The target is a barstar (barnase inhibitor) domain-containing protein from Mycobacteriales, and the sequence used here may be a single domain of it.

Target sequence: MTIALSQFLAPQLAPAPSVRGSAPVFGALDVGAPEFSGVRYQAPSGYRVRELRGKKMRTVAGVLDEFAAALQFPYYFGANKDAFDDCLRDLDDYLGSAEGYVVVIRDADQLLADAPQERAWLAEALSETADYWWQREIVFRVVVQGATEGLPSIGLHL

Starting design, a 63-residue minibinder: MYTPEEEEFLRRMRGAFSFQLEHGLTDRELVDAYREYLRRPDRGELREYMRAFRKRWLDRNMR

Backbone model:
């Protein structure tokens, strides 16, 4: 069973998923590059959409660098997991106030492919980020190109 | 000497403030900020307090 991308990105009226990761922050679209480029047009007005390249994120260091570049983390970003968590909760300072923040990741099978044991860390970090923003009535979601082992996701359709 | 709660606070904050620690911020300054936060009668979230603390520290210590 899949849900529409528009439903995945819509504001949630129900409580956000638990920080224990019982509901995934990732939505997976099994589409090619041309169709995936259309994701940003499905985001509601008032959202900020940033595209990340899975091929640059095969390692934790790559994840930290690509997120910092795409989400405009500040010059004092220390490039460590604690700093990563902290910056993800300050997106309004970097990207401006928004009703939602959407991270889109191309080639998600590459994501932490050189450190697959770290996928659980990333999933938990982003789930906690979504809960943080949900408590402030702001959407935080991650749309990935293709489902990836170790990254629990909800299947999406366009 | 720091309490167990202050040691846990420091453990979390050293990562988040690693840049500032490399540029002269001290563990003591972080703990002093935490203690001040705990003394506030109308305290909000610790995270927002430390966010403001970082901005003030950067303003004083960086160009």
């Amino acid at each position: 069973m899949t849900i529409a991308l528009s439903q995945f990105l819509a504001p949630q009226l129900a409580p956000a998923p638990s920080v224990r990761g019982s509901a995934p922050v990732f939505g997976a679209l099994d589409v090619g590059a041309p169709e995936f480029s259309g994701v940003r047009y499905q985001a509601p007005s008032g959202y900020r959409v940033r595209e990340l390249r899975g091929k640059k994120m095969r390692t934790v260091a790559g994840v930290l660098d690509e997120f910092a570049a795409a989400l405009q983390f500040p010059y004092y970003f220390g490039a460590n997991k604690d700093a990563f968590d902290d910056c993800l909760r300050d997106l309004d300072d970097y990207l401006g106030s928004a009703e939602g923040y959407v991270v889109v990741i191309r080639d998600a099978d590459q994501l932490l492919a050189d450190a697959p044991q770290e996928r659980a860390w990333l999933a938990e970090a982003l789930s906690e980020t979504a809960d943080y923003w949900w408590q402030r009535e702001i959407v935080f979601r991650v749309v990935v190109q293709g489902a990836t082992e170790g990254l629990p996701s909800i299947g999406l359709h366009l | 000497m720091y309490t167990p709660e202050e040691e846990e606070f420091l453990r979390r904050m050293r990562g988040a403030f690693s840049f500032q620690l490399e540029h002269g911020l001290t563990d003591r300054e972080l703990v002093d900020a935490y203690r001040e936060y705990l003394r506030r009668p109308d305290r909000g979230e610790l995270r927002e307090y430390m966010r403001a603390f970082r901005k003030r520290w950067l303003d004083r210590n960086m160009r």

The site on the target is largely acidic. Its helices supply Asp82, Ala83, Asp86, Arg89, Asp90, Asp92, Asp93, Tyr132, Gln135 and Arg136, and its loops add Tyr75, Tyr76, Gly78 and Asn80.

All structures and changes in binding described here are computed, not measured. Each trial makes a change to the binder and compares the result with the current lead, the best design so far, which at first is the starting design.

Problem 1. What does E48D, in the binder's third helix, do to predicted affinity?

Solution. It stays about the same. Glu48 only grazes the target's Tyr132, and so does Asp48. Shortening the side chain while keeping its charge seems to matter little at so light a contact. The current lead stands.

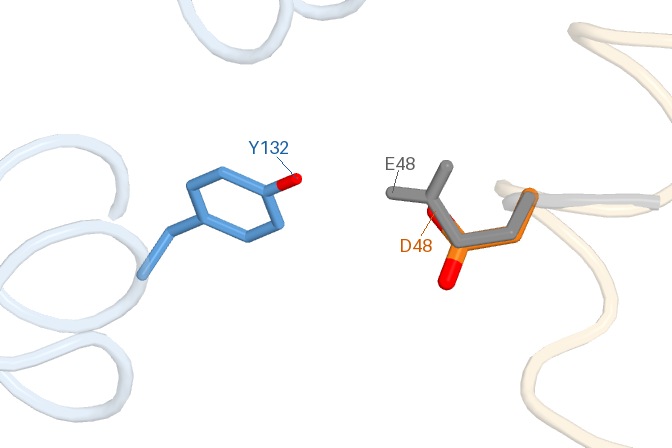
E48D beside the target's Tyr132, with the old side chain in gray, the new one in orange and target residues in blue. Dashes in these pictures mark polar contacts in a single prediction; the text goes by what most predictions agree on, which may be fewer bonds.

Problem 2. How does the design fare with R54F, also in the third helix?

Solution. Predicted affinity decreases sharply, and the change is dropped. Arg54 lies against the target's Tyr76 and forms a salt bridge with its Asp86. The variant cannot be placed reliably on the target, so its contacts are unknown. A phenyl ring could suit a tyrosine neighbour, but it offers the aspartate no charge, which may explain the loss.

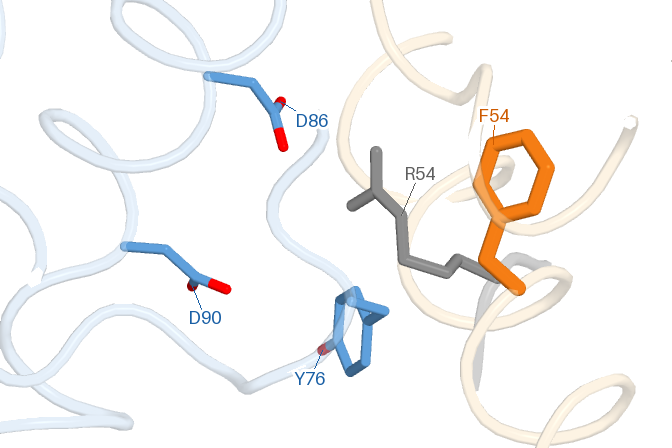
R54F with the target's Tyr76, Asp86 and Asp90.

Problem 3. What follows from R12K, in the binder's first helix?

Solution. There is no appreciable change in predicted affinity. Arginine and lysine are both positive, and each only brushes the target's Asp82. In this design the swap makes no evident difference to the interface, and it is not kept.

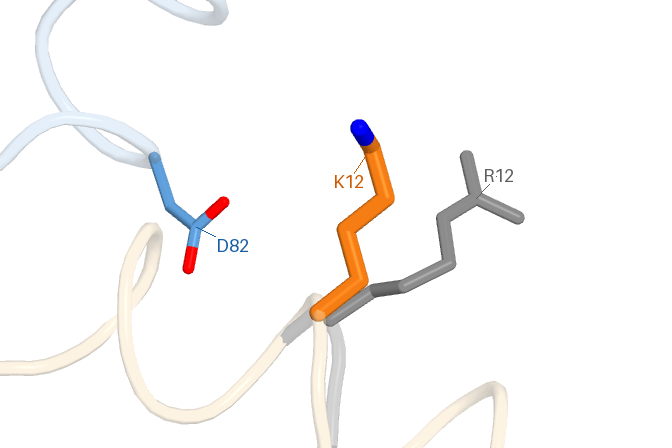
R12K near the target's Asp82.

Problem 4. What is the effect of E45W, in the loop before the binder's third helix?

Solution. A large decrease in affinity is predicted. Glu45 forms a salt bridge with the target's Arg136, a positive residue at this mostly acidic site. With tryptophan, no dependable arrangement of the complex emerges. Losing the charge pair is a likely cause, though the added bulk could also contribute. Glu45 stays.

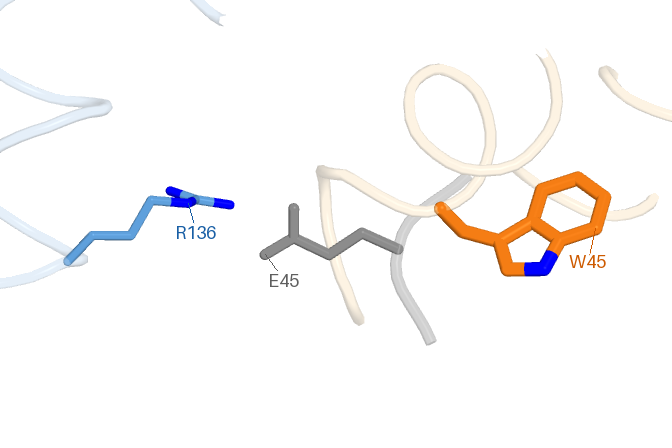
E45W with the target's Arg136.

Problem 5. How does K55R, in the third helix, compare with the current lead?

Solution. The two are about level in predicted affinity. Lys55 makes a salt bridge with the target's Asp93, whereas Arg55 hardly reaches that residue. Since the bridge goes at no clear cost, it probably contributes little. Lysine is retained.

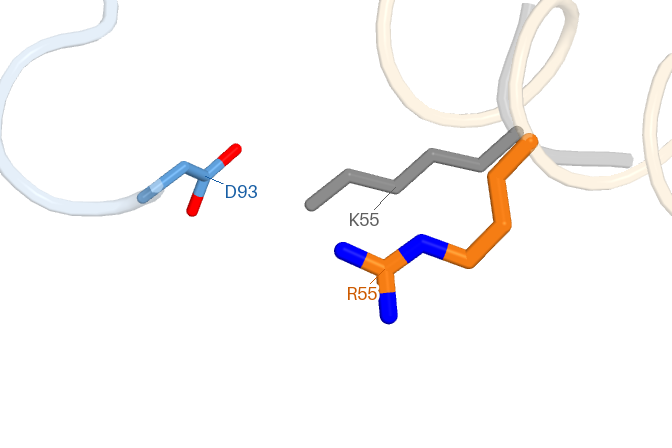
K55R with the target's Asp93.

Problem 6. What happens with R47N, in the third helix?

Solution. Predicted affinity decreases. Arg47 forms salt bridges with the target's Asp86 and Asp90, hydrogen bonds to the backbone of Asp86 and Arg89, and rests against Arg89 and Tyr132. Asn47 makes only a hydrogen bond to Tyr132, and the binder's Arg51 also loses its bridge to the target's Asp93. Asparagine seems to cover too little of this patch, and it is set aside.

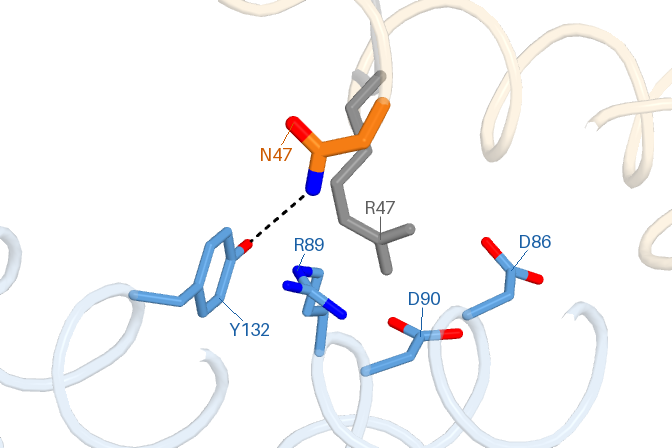
R47N among the target's Asp86, Arg89, Asp90 and Tyr132.

Problem 7. Where does F19M, in the first helix, leave predicted affinity?

Solution. It decreases steeply, so Phe19 remains. Both phenylalanine and methionine sit against the target's Tyr75 and Tyr76, so the contacts alone do not explain the result. One inference is that a flat, rigid ring fits these tyrosines better than a flexible chain does, even though both are hydrophobic.

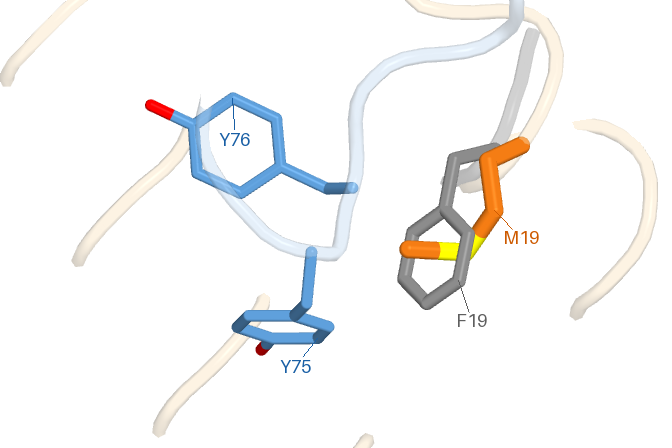
F19M with the target's Tyr75 and Tyr76.

Problem 8. What comes of L58V, in the third helix?

Solution. The result is a large decrease in predicted affinity. Valine still meets the target's Tyr76, as leucine does, but other contacts move. The binder's Ala16 shifts from the target's Asp86 to Asp82, and the binder's Arg47 loses its hydrogen bond to the backbone of the target's Arg89. The shorter, branched valine, which is also less suited to a helix, may alter how the binder sits. Leu58 is kept.

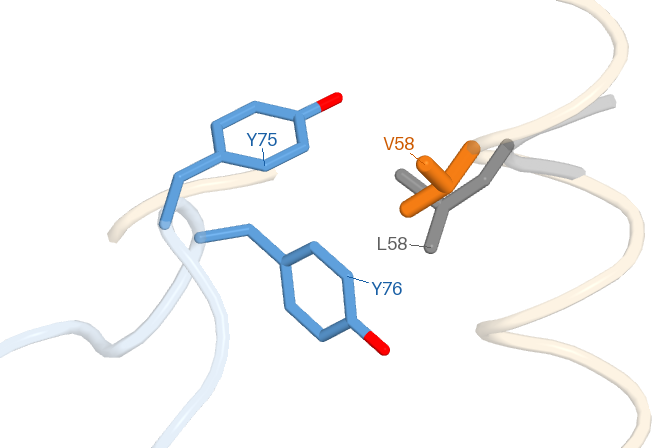
L58V with the target's Tyr75 and Tyr76.

Problem 9. How does the design respond to G15P, in the first helix?

Solution. Its predicted affinity decreases greatly. The backbone of Gly15 hydrogen bonds to the target's Asn80, while the proline variant has no trustworthy modelled position on the target. Proline lacks a backbone NH, adds bulk and tends to bend helices, any of which could spoil such a close approach. The change is discarded.

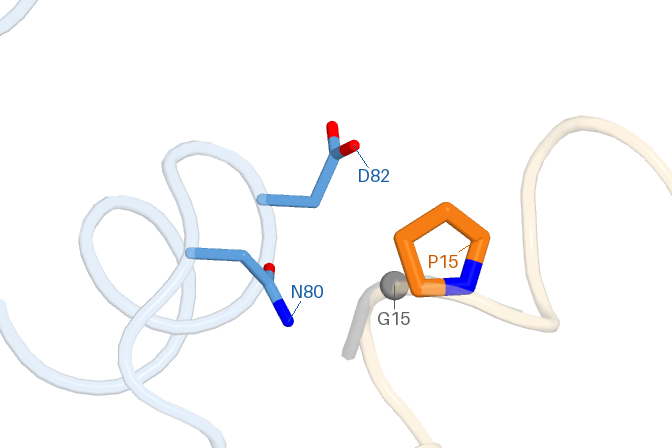
G15P with the target's Asn80 and Asp82.

Problem 10. What does R11K, in the first helix, do?

Solution. It leaves predicted affinity essentially unchanged. Arg11 has only a glancing contact with the target's Asp82, as does Lys11. The position appears peripheral enough to accept either positive side chain, and the current lead carries on.

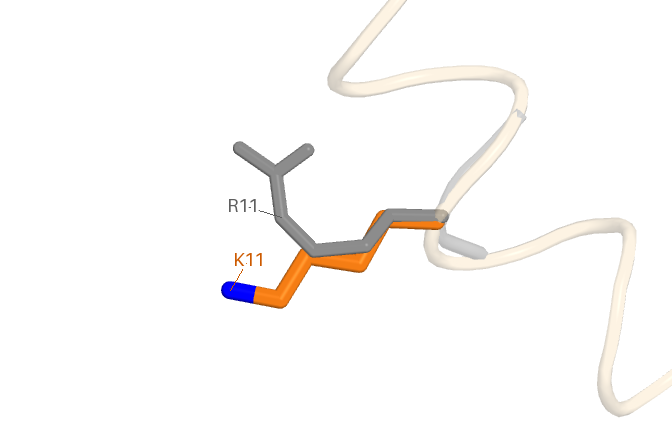
R11K, with no target residue close enough to be drawn.

Problem 11. What is predicted for R54W, in the third helix?

Solution. Affinity is predicted to decrease sharply. As with phenylalanine here, the complex cannot be modelled with confidence. Both aromatic replacements suggest that a ring cannot stand in for arginine, which can both lie along the target's Tyr76 and pair its charge with Asp86. Arg54 stays.

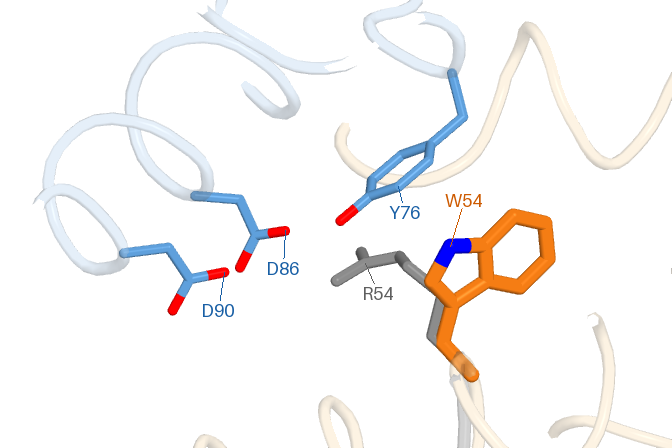
R54W, laid onto the earlier design's position, with the target's Tyr76, Asp86 and Asp90.

Problem 12. How does F19Y, in the first helix, fare?

Solution. Predicted affinity holds roughly steady. Tyr19 nestles against the target's Tyr75 and Tyr76 just as Phe19 does. Set beside the methionine result, this points to the aromatic ring as the useful feature. The added hydroxyl brings no clear benefit, so the current lead keeps phenylalanine.

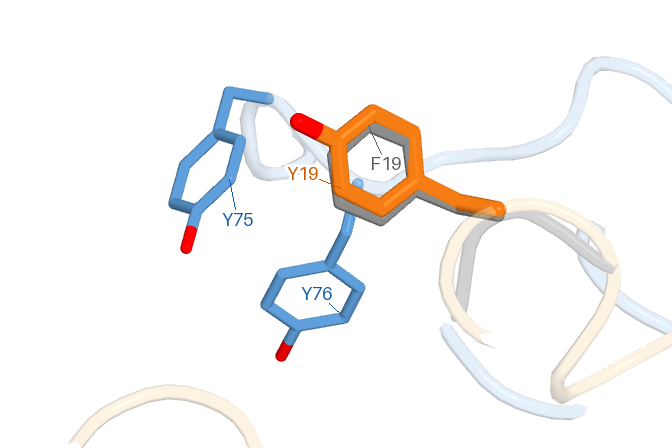
F19Y with the target's Tyr75 and Tyr76.

Problem 13. What is the outcome of R47P, in the third helix?

Solution. Predicted affinity decreases, and proline is not adopted. Pro47 makes no lasting contact with the target, giving up arginine's hold on Asp86, Arg89, Asp90 and Tyr132. The binder's Ala16 also leaves the target's Asp86, and its Arg51 loses the bridges to Asp92 and Asp93. New links form from the binder's Glu48 to the target's Arg136 (a salt bridge) and from Arg51 to Tyr132 (a hydrogen bond), but they apparently do not compensate.

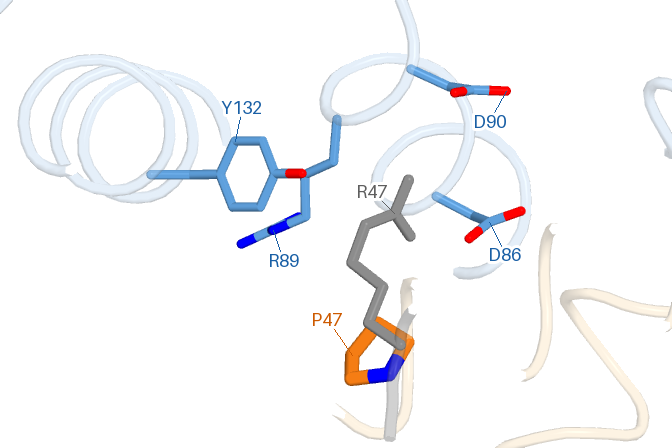
R47P with the target's Asp86, Arg89, Asp90 and Tyr132.

Problem 14. What does R12E, in the first helix, do to the prediction?

Solution. A decrease in predicted affinity follows. Like arginine, Glu12 only skims the target's Asp82, so the contacts offer no clear explanation. A negative charge near an acidic surface may be unfavorable, although effects within the binder are also possible. Arg12 remains.

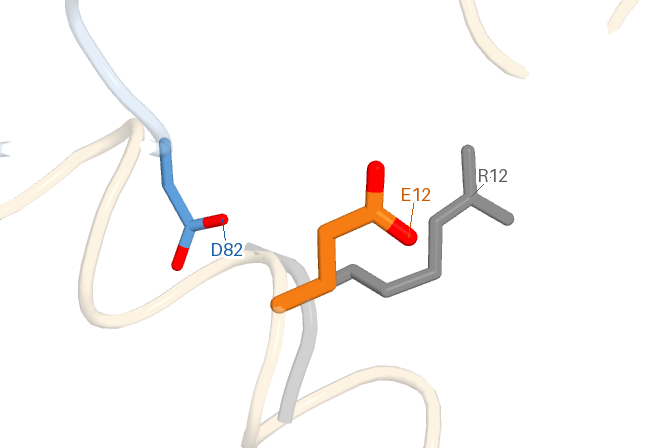
R12E near the target's Asp82.

Problem 15. How does R47H, in the third helix, compare with the current lead?

Solution. Predicted affinity increases, and this design becomes the current lead. Arginine's salt bridges and hydrogen bonds to the target backbone are gone. Instead, His47 fits against the target's Asp86, Arg89 and Tyr132 and hydrogen bonds to Asp90. It thus engages the same residues as arginine, which neither asparagine nor proline does. Its compact, polar, usually neutral ring may suit a patch that contains positive Arg89 as well as aspartates.

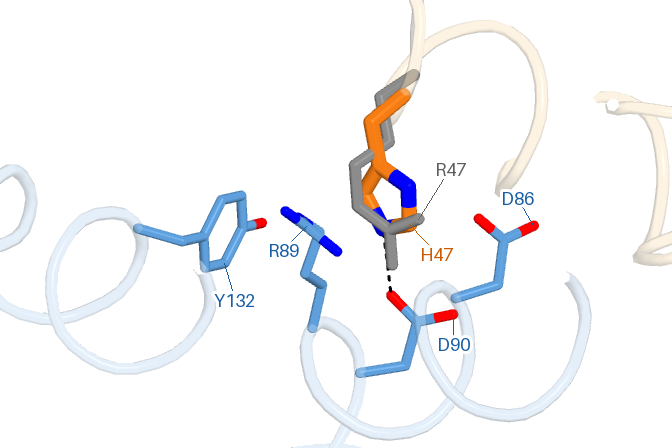
R47H among the target's Asp86, Arg89, Asp90 and Tyr132.

Problem 16. What does R12K, in the first helix, do now that the current lead carries His47?

Solution. This time predicted affinity decreases, so Arg12 is kept. Either side chain is still only at the fringe of the target's Asp82, and the contacts do not account for the difference. Lysine preserves the charge, so charge alone cannot explain the results at this position. A change that is neutral in one design may not be in the next.

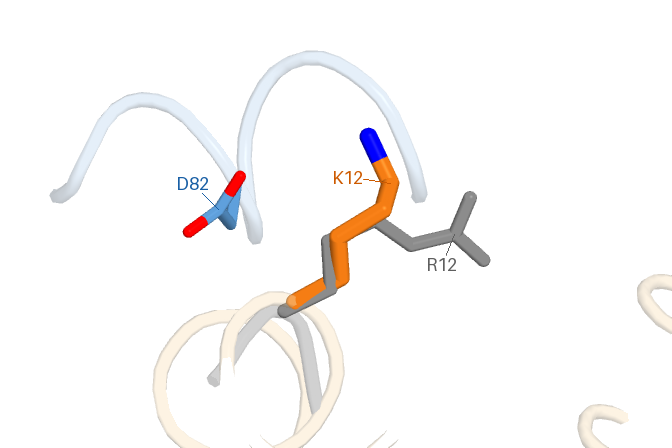
R12K near the target's Asp82.

Problem 17. What results from F19V, in the first helix?

Solution. The design suffers a large decrease in predicted affinity. Val19 still touches the target's Tyr76 but no longer reaches Tyr75. The binder's His47 gains a hydrogen bond to the target's Asp86, evidently not enough to offset this. Together with methionine and tyrosine, valine supports the inference that this position needs a ring spanning both tyrosines. Phe19 stays.

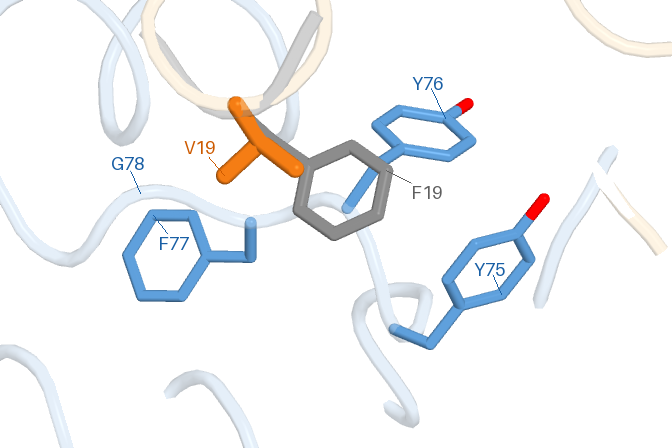
F19V with the target's Tyr75, Tyr76, Phe77 and Gly78.

Problem 18. What is the effect of K55E, in the third helix?

Solution. Predicted affinity is much the same as before. The salt bridge to the target's Asp93 gives way to a pair of nearby negative charges, while the binder's His47 gains a hydrogen bond to the target's Asp86. That gain might mask a small cost, but the arginine result also suggests that the bridge matters little. The current lead retains Lys55.

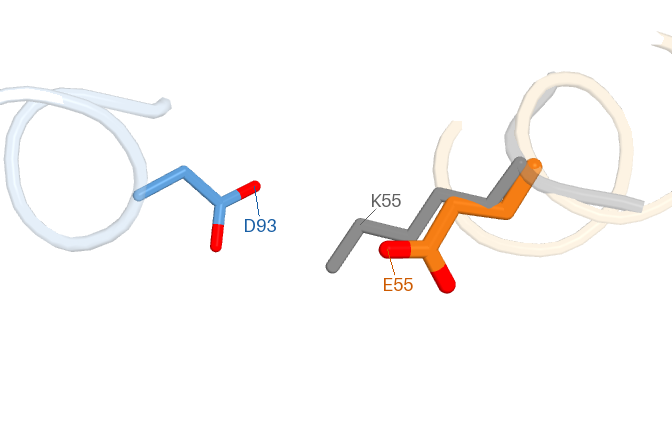
K55E with the target's Asp93.

Problem 19. What happens with P41G, in the loop before the third helix?

Solution. An increase in affinity is predicted, and the change joins His47 in the current lead. Neither Pro41 nor Gly41 keeps up any contact with the target, so direct contacts do not explain the gain. Glycine allows more backbone conformations than proline, which might help the loop position the binder's nearby Glu45 and His47.

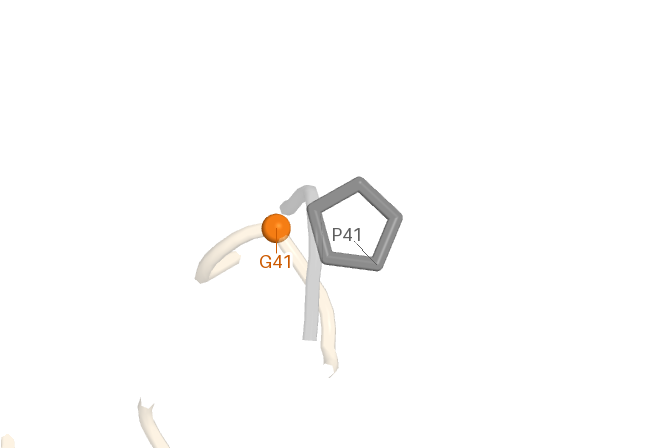
P41G, with no target residue near enough to be drawn.

The best design overall carries P41G+R47H. Its predicted affinity is far higher than that of the starting design, and its interface is modelled with confidence. In that model the binder's Glu48 also hydrogen bonds to the target's Tyr132.

Final design: MYTPEEEEFLRRMRGAFSFQLEHGLTDRELVDAYREYLRRGDRGELHEYMRAFRKRWLDRNMR

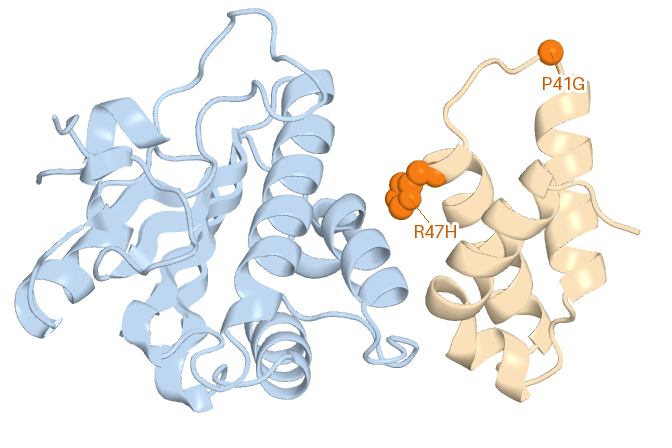
The whole final complex, with the target in pale blue, the binder in pale orange and the side chains that differ from the start as orange spheres.

For this target, the predictions favor a binder that covers the loop tyrosines and matches the charges on the helices. At Tyr75 and Tyr76, they favor phenylalanine or tyrosine at binder position 19, with leucine at position 58 against Tyr76. They favor glycine at position 15, whose backbone meets the target's Asn80. The binder's Ser18 also hydrogen bonds to Asn80, and its Ala16 rests on Asp86, but neither is varied in these trials.

On the target's helices, the predictions favor arginine at binder position 54 to join Tyr76 and Asp86, and glutamate at position 45 opposite Arg136. At position 47, histidine is the best of the residues tried, fitting among Asp86, Arg89, Asp90 and Tyr132. The binder's Arg51 bridges to Asp90, Asp92 and Asp93, though its importance is not tested directly. With less structural explanation, arginine is preferred at position 12 and glycine at position 41. Positions 11, 48 and 55 tolerate the changes tried.

The predictions count against aromatic replacements for the binder's Arg54 and Glu45, methionine or valine at position 19, valine at position 58, proline at position 15, and asparagine or proline at position 47. Even on this acidic site, they favor choosing each side chain for its immediate neighbours over relying on positive charge alone.